Nanobody substitutions against a DUF3168 domain-containing protein

The target is a DUF3168 domain-containing protein: MGTKERLTYVYGLLNQVLPGHVHYALYVTDNAEPPFIVYQELSKNPKIYADDSYLVKQVTIQITLVTKTKDTTIESSLEEVLQNAGIDFRMISEYSVIDTGIYRVYEIKMEEIKNEQ

The starting nanobody, numbered sequentially along its chain: QVQLVESGGGSVQAGGSLRLSCAASGQIFSLAIMGWFRQAPGKEREGVAALIVAVGRRYYADSVKGRFTVSLDNAKNTVYLQMNSLKPEDTALYYCAAPSFSSSITFSEESFSYWGQGTQVTVSA

The predicted pose of the binder on its target:
Amino acid sequence: MGTKERLTYVYGLLNQVLPGHVHYALYVTDNAEPPFIVYQELSKNPKIYADDSYLVKQVTIQITLVTKTKDTTIESSLEEVLQNAGIDFRMISEYSVIDTGIYRVYEIKMEEIKNEQ
Amino acid sequence: QVQLVESGGGSVQAGGSLRLSCAASGQIFSLAIMGWFRQAPGKEREGVAALIVAVGRRYYADSVKGRFTVSLDNAKNTVYLQMNSLKPEDTALYYCAAPSFSSSITFSEESFSYWGQGTQVTVSA
């Protein structure tokens, strides 16, 4: 699964949580009102071989949920969508920024299988 | 862990422009917020602008709104402060800063733990 297909797939998952409020994080305009989700691919690294015939790359994507106040319903919906898709995730941090919202940051790991022979 | 280095300061006449740079040595997305602060002689250090890195949202002090712009270059791990229509009142030592990990962040210096050495901006009448 290449980068375009992967980012489209992830968009589709996140769009189930907050339809129409998902952005790829090059820049979120000042017009974005919580709740919304931002995601960005941070890295793509070779993974240790499972056997000599494979090279698997690990892709790291950051997902940030922004809510006006703490909203465990949206948080659970996001985590269920990731879990049901079989995606490894971790909540990395959660912080509030006074008068702007709560920022809940997840890191997800996906695999890219390079060239089957 | 994180080192911040400012550059781009200098002297300019009123009405001029300068662009400050803040280069980060670590992953910029791990910093949560990048802030620009300034301190004029005899005054307390004040917040000028901020960027919430994870989402690209920007905030400005009222005194600079419409004149200053924060931007981010992920490829260079660098945050910029574009300062236009400079006034003598903008003369100060300018710092970029980032918070340590915290559950609640304000746009005041107490939320920020990593600081550069500062770069001087001088605006003559």

All structures and binding effects described here are computed predictions, not measurements.

1. Q: Is the starting binder improved by F29→I, F101→P and S103→I? A: It appears so; predicted binding improves. Binder I29 only grazes target L42, where phenylalanine packed, and P101 gives up target S93. I103 keeps its backbone hydrogen bonds to target S96. Elsewhere, binder I52 and F107 reach target T100, and the binder's L72 backbone bonds to target Y27. These gains may outweigh the losses, though no substitution can be credited alone. This design becomes the template, the best so far and the basis for further substitutions.

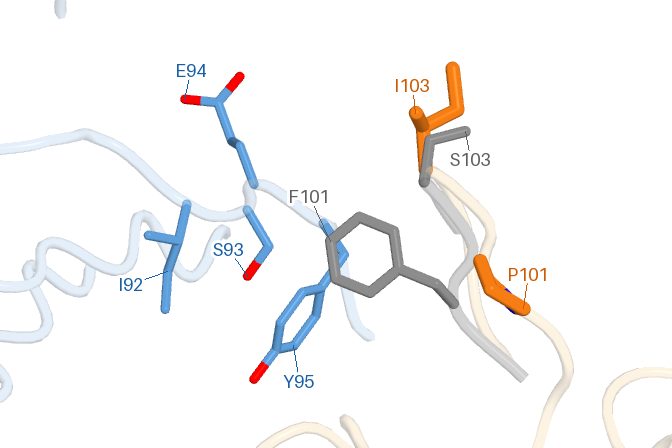
Binder S103→I and F101→P near target I92, S93, E94 and Y95, with old side chains gray, new ones orange and target residues blue. Dashes in these pictures mark polar contacts in a single prediction; only those that persist from model to model count as bonds in the text.

2. Q: What is the net effect of R57→H on the template? A: A net loss in predicted binding. In CDR2, arginine hydrogen-bonds to the backbone of target loop residues T29 and A32 and rests against target F36. Histidine keeps only the F36 contact, and binder F107 loses target T100. A short, rigid ring probably reaches polar partners less easily. The template stays.

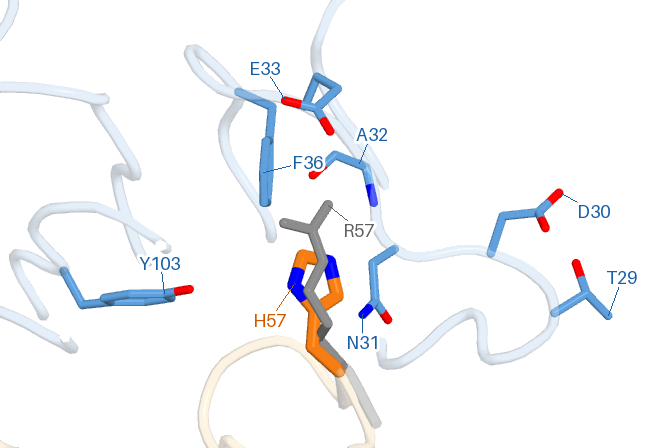
Binder R57→H near target T29, D30, A32, F36 and Y103.

3. Q: True or false: the variant with I29→F, G56→N and T106→S binds less tightly than the template. A: False; it is predicted to bind more tightly. Restored F29 lies against target L42 again. Where glycine only brushed the target loop, N56 bonds to the backbone of target A25 and pairs backbone to backbone with target T29. S106 retains target I98. Binder R57 trades target F36 for D30, and the binder's L72 bond disappears. Better anchoring of the loop is a plausible cause, but the substitutions are not tested separately. All enter the template.

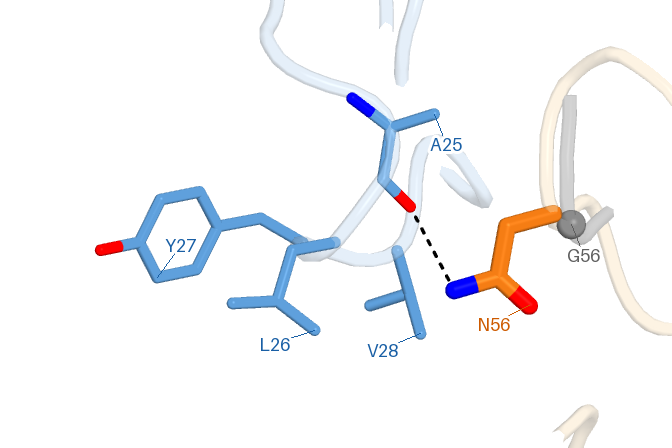
Binder G56→N beside target A25, L26, Y27 and V28.

4. Q: Does binding survive F107→V intact? A: No, it is predicted to weaken. This CDR3 phenylalanine covers target V97 and T100, whereas valine makes no lasting contact. Although hydrophobic, valine seems too short to reach this patch. The template keeps F107.

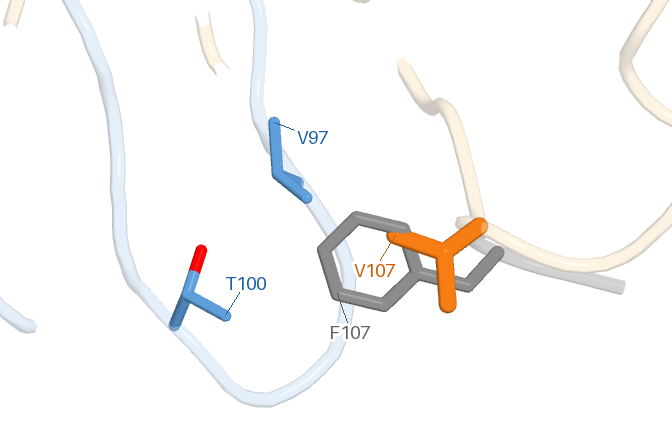
Binder F107→V with target V97 and T100.

5. Q: Is the binder improved by V55→F? A: It appears not; predicted binding worsens greatly. V55 in CDR2 nestles among target F36, V38, T64 and Y103, while its backbone bonds to target T29. The phenylalanine variant cannot be placed reliably on the target, so its contacts are unknown. The ring may overfill a site suited to a compact hydrophobic group. V55 stays.

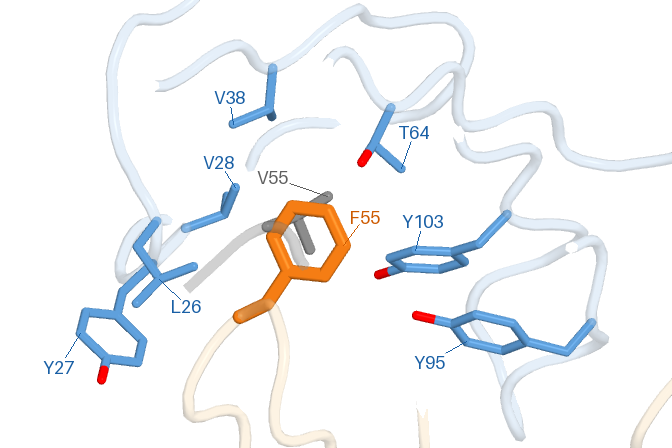
Binder V55→F among target L26, Y27, V28, V38, T64, Y95 and Y103.

6. Q: What is the net effect of P99→V? A: A net gain in modelled binding. Neither residue at this CDR3 position touches the target consistently, so direct contacts do not explain it. Nearby, binder P101 gains target Y95 and binder I105 gains target V97, while binder F107 loses target T100. Removing proline's backbone constraint may let CDR3 settle better along the target strand. V99 joins the template.

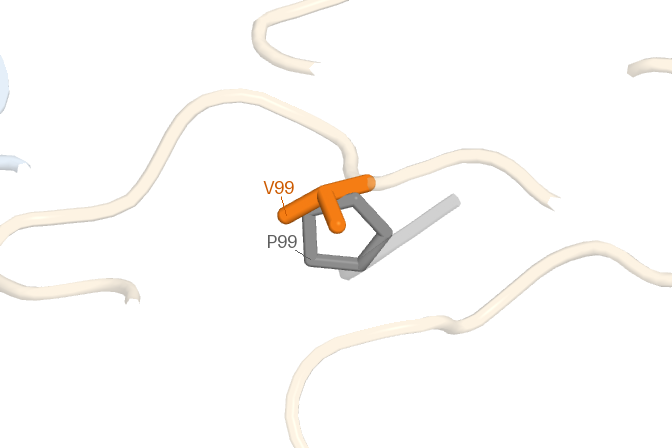
Binder P99→V, with no target residue close enough to draw.

7. Q: True or false: the S102→H variant binds less tightly than the template. A: False; predicted binding is roughly equal. In CDR3, serine skims target E94, Y95 and S96, and histidine likewise skims Y95 and S96. Binder I103 gains a backbone hydrogen bond to target S96 without evident benefit. The side chain at 102 seems peripheral, and the template is unchanged.

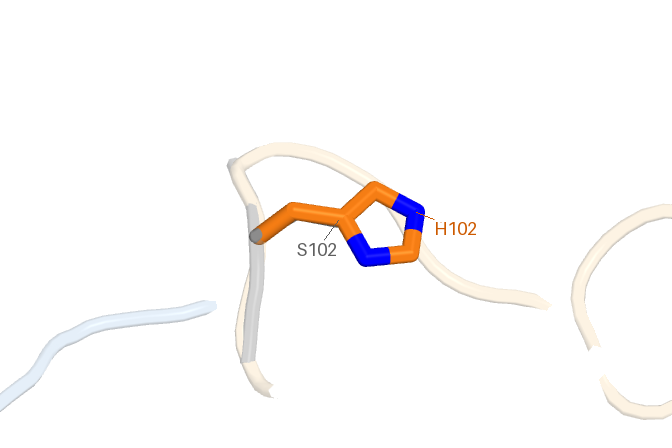
Binder S102→H, with no target residue within drawing range.

8. Q: Does binding survive I103→V intact? A: Yes, essentially intact in the prediction. Both residues pair with target S96 through backbone hydrogen bonding, which probably explains why trimming the side chain matters little. Binder N56 loses its contact with target V28 at no apparent cost. The template retains I103.

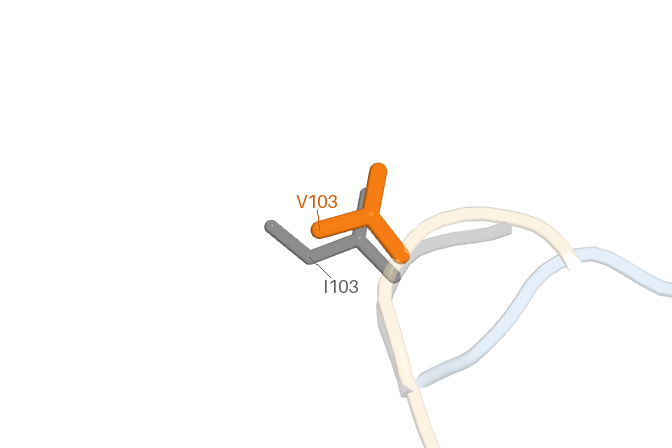
Binder I103→V, with no target residue near enough to show.

9. Q: Is the binder improved by A32→Y, R58→M and F107→M? A: It appears not; computed binding worsens. In CDR1, alanine touches target Y95, but the larger tyrosine finds no stable partner. In CDR2, R58 lies against target V28 and D30, forming a salt bridge and a backbone hydrogen bond with D30; uncharged methionine loses all of this. M107 still meets target V97. Binder N56 loses target V28 and T29, while binder R57 shifts a hydrogen bond from target D30 to T29 and gains F36. The missing charge pair may contribute, but its share is not isolated. The template stands.

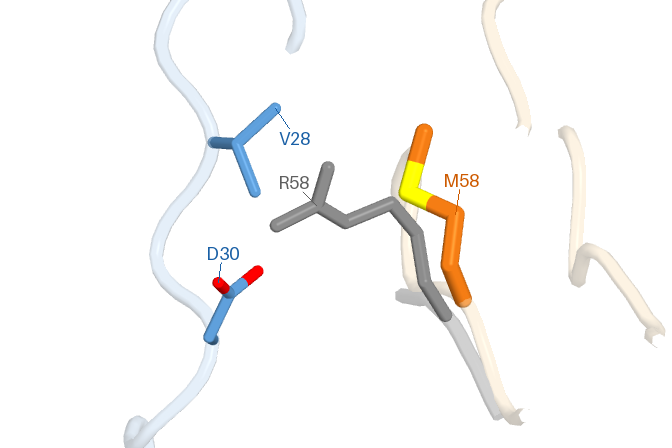
Binder R58→M beside target V28 and D30.

10. Q: What is the net effect of F29→E, R58→G and F107→Y? A: A large net loss in predicted binding. Charged E29 leaves hydrophobic target L42 and merely grazes target I92. G58 forfeits target V28 and the D30 salt bridge, while Y107 keeps target V97. Binder V55 loses target T29 and F36, and binder N56 loses target A25. New hydrogen bonds from binder R57 and I103 evidently do not compensate. The damage may be spread over several loops, and none of these substitutions is kept.

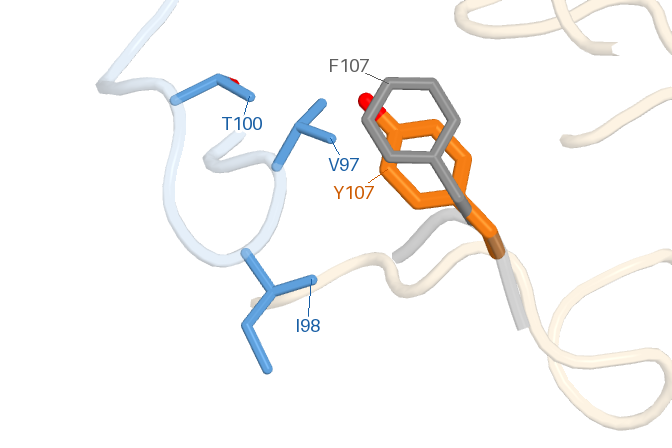
Binder F107→Y near target V97, I98 and T100.

11. Q: True or false: the variant with S104→F, I105→L and F107→V binds less tightly than the template. A: True, according to the prediction. F104, like serine, hardly meets the target. L105 preserves isoleucine's packing against target Y95 and V97 and its backbone pairing with target S96 and I98. V107 loses target V97. Since F107→V alone is unfavorable in design 4, it is the likeliest cause, though its CDR3 neighbors may contribute. The template stays.

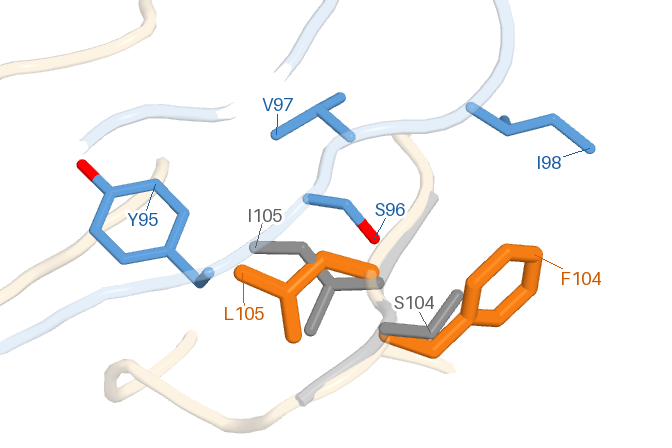
Binder I105→L and S104→F along target Y95, S96, V97 and I98.

12. Q: Does binding survive R57→Y intact? A: No, it is expected to weaken. In this template, arginine bonds to the backbone of target D30 and A32, whereas tyrosine only brushes target D30 and Y103. Binder V55 also loses target T29 and F36, and binder N56 loses target A25. As with histidine, a rigid ring seems poorly placed to hydrogen-bond here. R57 remains.

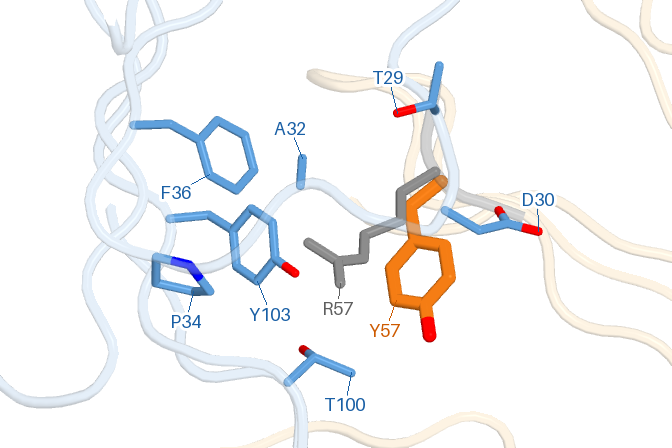
Binder R57→Y near target D30, A32, P34, F36 and Y103.

13. Q: Is the binder improved by R57→Q? A: It appears not; predicted binding barely changes. Glutamine gives up the bonds to target D30 and A32 but hydrogen-bonds to target Y103, while binder Y59 loses target T100. Together with designs 2 and 12, this suggests that position 57 needs a flexible hydrogen-bonding side chain more than a positive charge. The template keeps arginine.

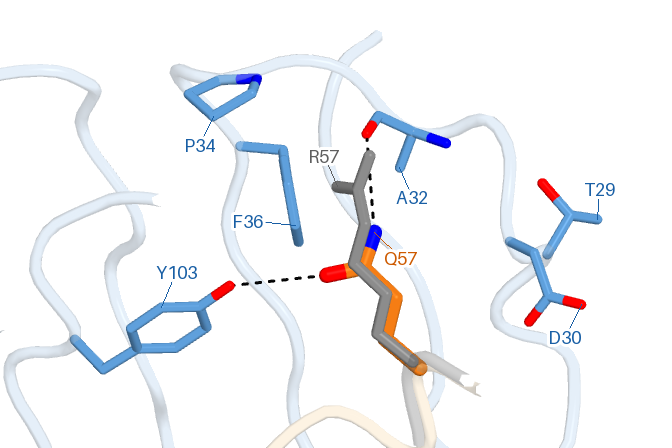
Binder R57→Q near target T29, D30, A32, F36 and Y103.

14. Q: What is the net effect of F107→Y alone? A: A net loss in computed binding. Tyrosine meets target V97 just as phenylalanine does, so this contact does not explain the result. Farther away, binder V55 loses target F36 and binder Y59 loses target T100. The added hydroxyl may suit its surroundings poorly and shift the binder. F107 stays.

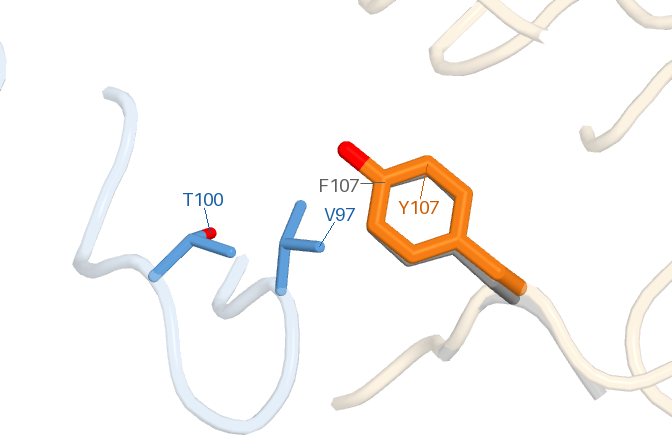
Binder F107→Y with target V97 and T100.

15. Q: True or false: the variant with F29→S, N56→G and P101→F binds less tightly than the template. A: True; it is predicted to bind far less tightly. Small, polar S29 loses target L42. G56 surrenders the bonds to target A25 and T29 and the packing against V28. F101 keeps target Y95 but not S93. Binder V55 and R58 also lose target F36 and V28, respectively. Loosening CDR1 and CDR2 together probably explains the drop. The template is retained.

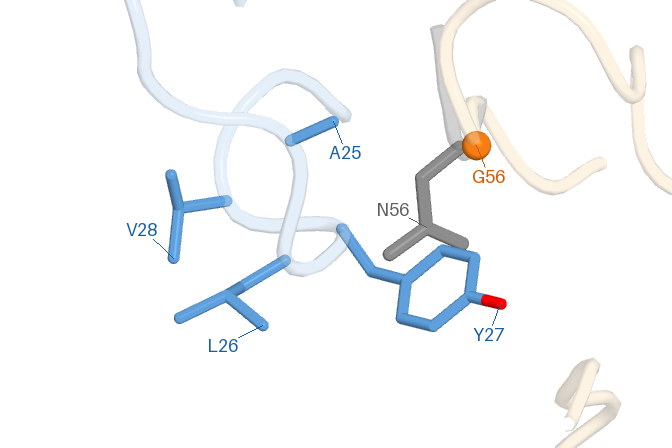
Binder N56→G beside target A25, L26, Y27 and V28.

The best overall is design 6, predicted to bind far better than the start, with a confidently modelled interface. It carries G56→N, P99→V, F101→P, S103→I and T106→S: QVQLVESGGGSVQAGGSLRLSCAASGQIFSLAIMGWFRQAPGKEREGVAALIVAVNRRYYADSVKGRFTVSLDNAKNTVYLQMNSLKPEDTALYYCAAVSPSISISFSEESFSYWGQGTQVTVSA

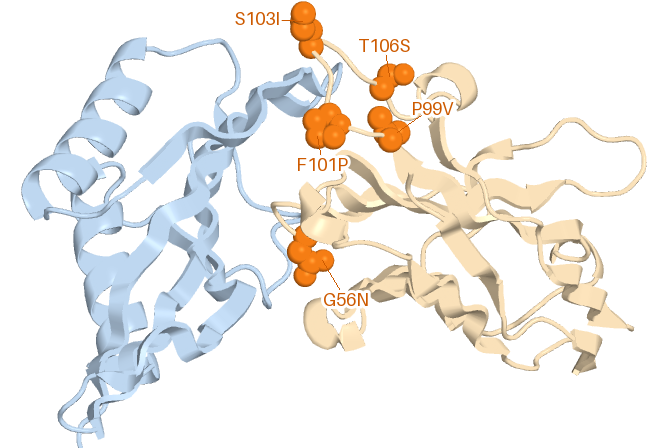
The final complex, with the target pale blue, the binder pale orange and side chains that differ from the start as orange spheres.

The predictions favor a binder that grips both the target's A25–A32 loop and its strands. In CDR2, they favor compact, hydrophobic V55 against target F36, V38, T64 and Y103, and a flexible hydrogen-bonding arginine or glutamine at 57. Binder N56 bonding to the loop backbone, R58 pairing with target D30, and F29 covering target L42 also appear useful, though the evidence comes from combined substitutions.

In CDR3, they favor backbone pairing of binder 103 and 105 with target S96 and I98, an aliphatic side chain at 105, phenylalanine at 107 against target V97, and valine over proline at 99. Binder positions 102 and 103 tolerate the substitutions tried. The predictions argue against a bulky ring at 55, histidine or tyrosine at 57, valine or tyrosine at 107, and combinations that strip away the contacts of binder F29, N56 or R58.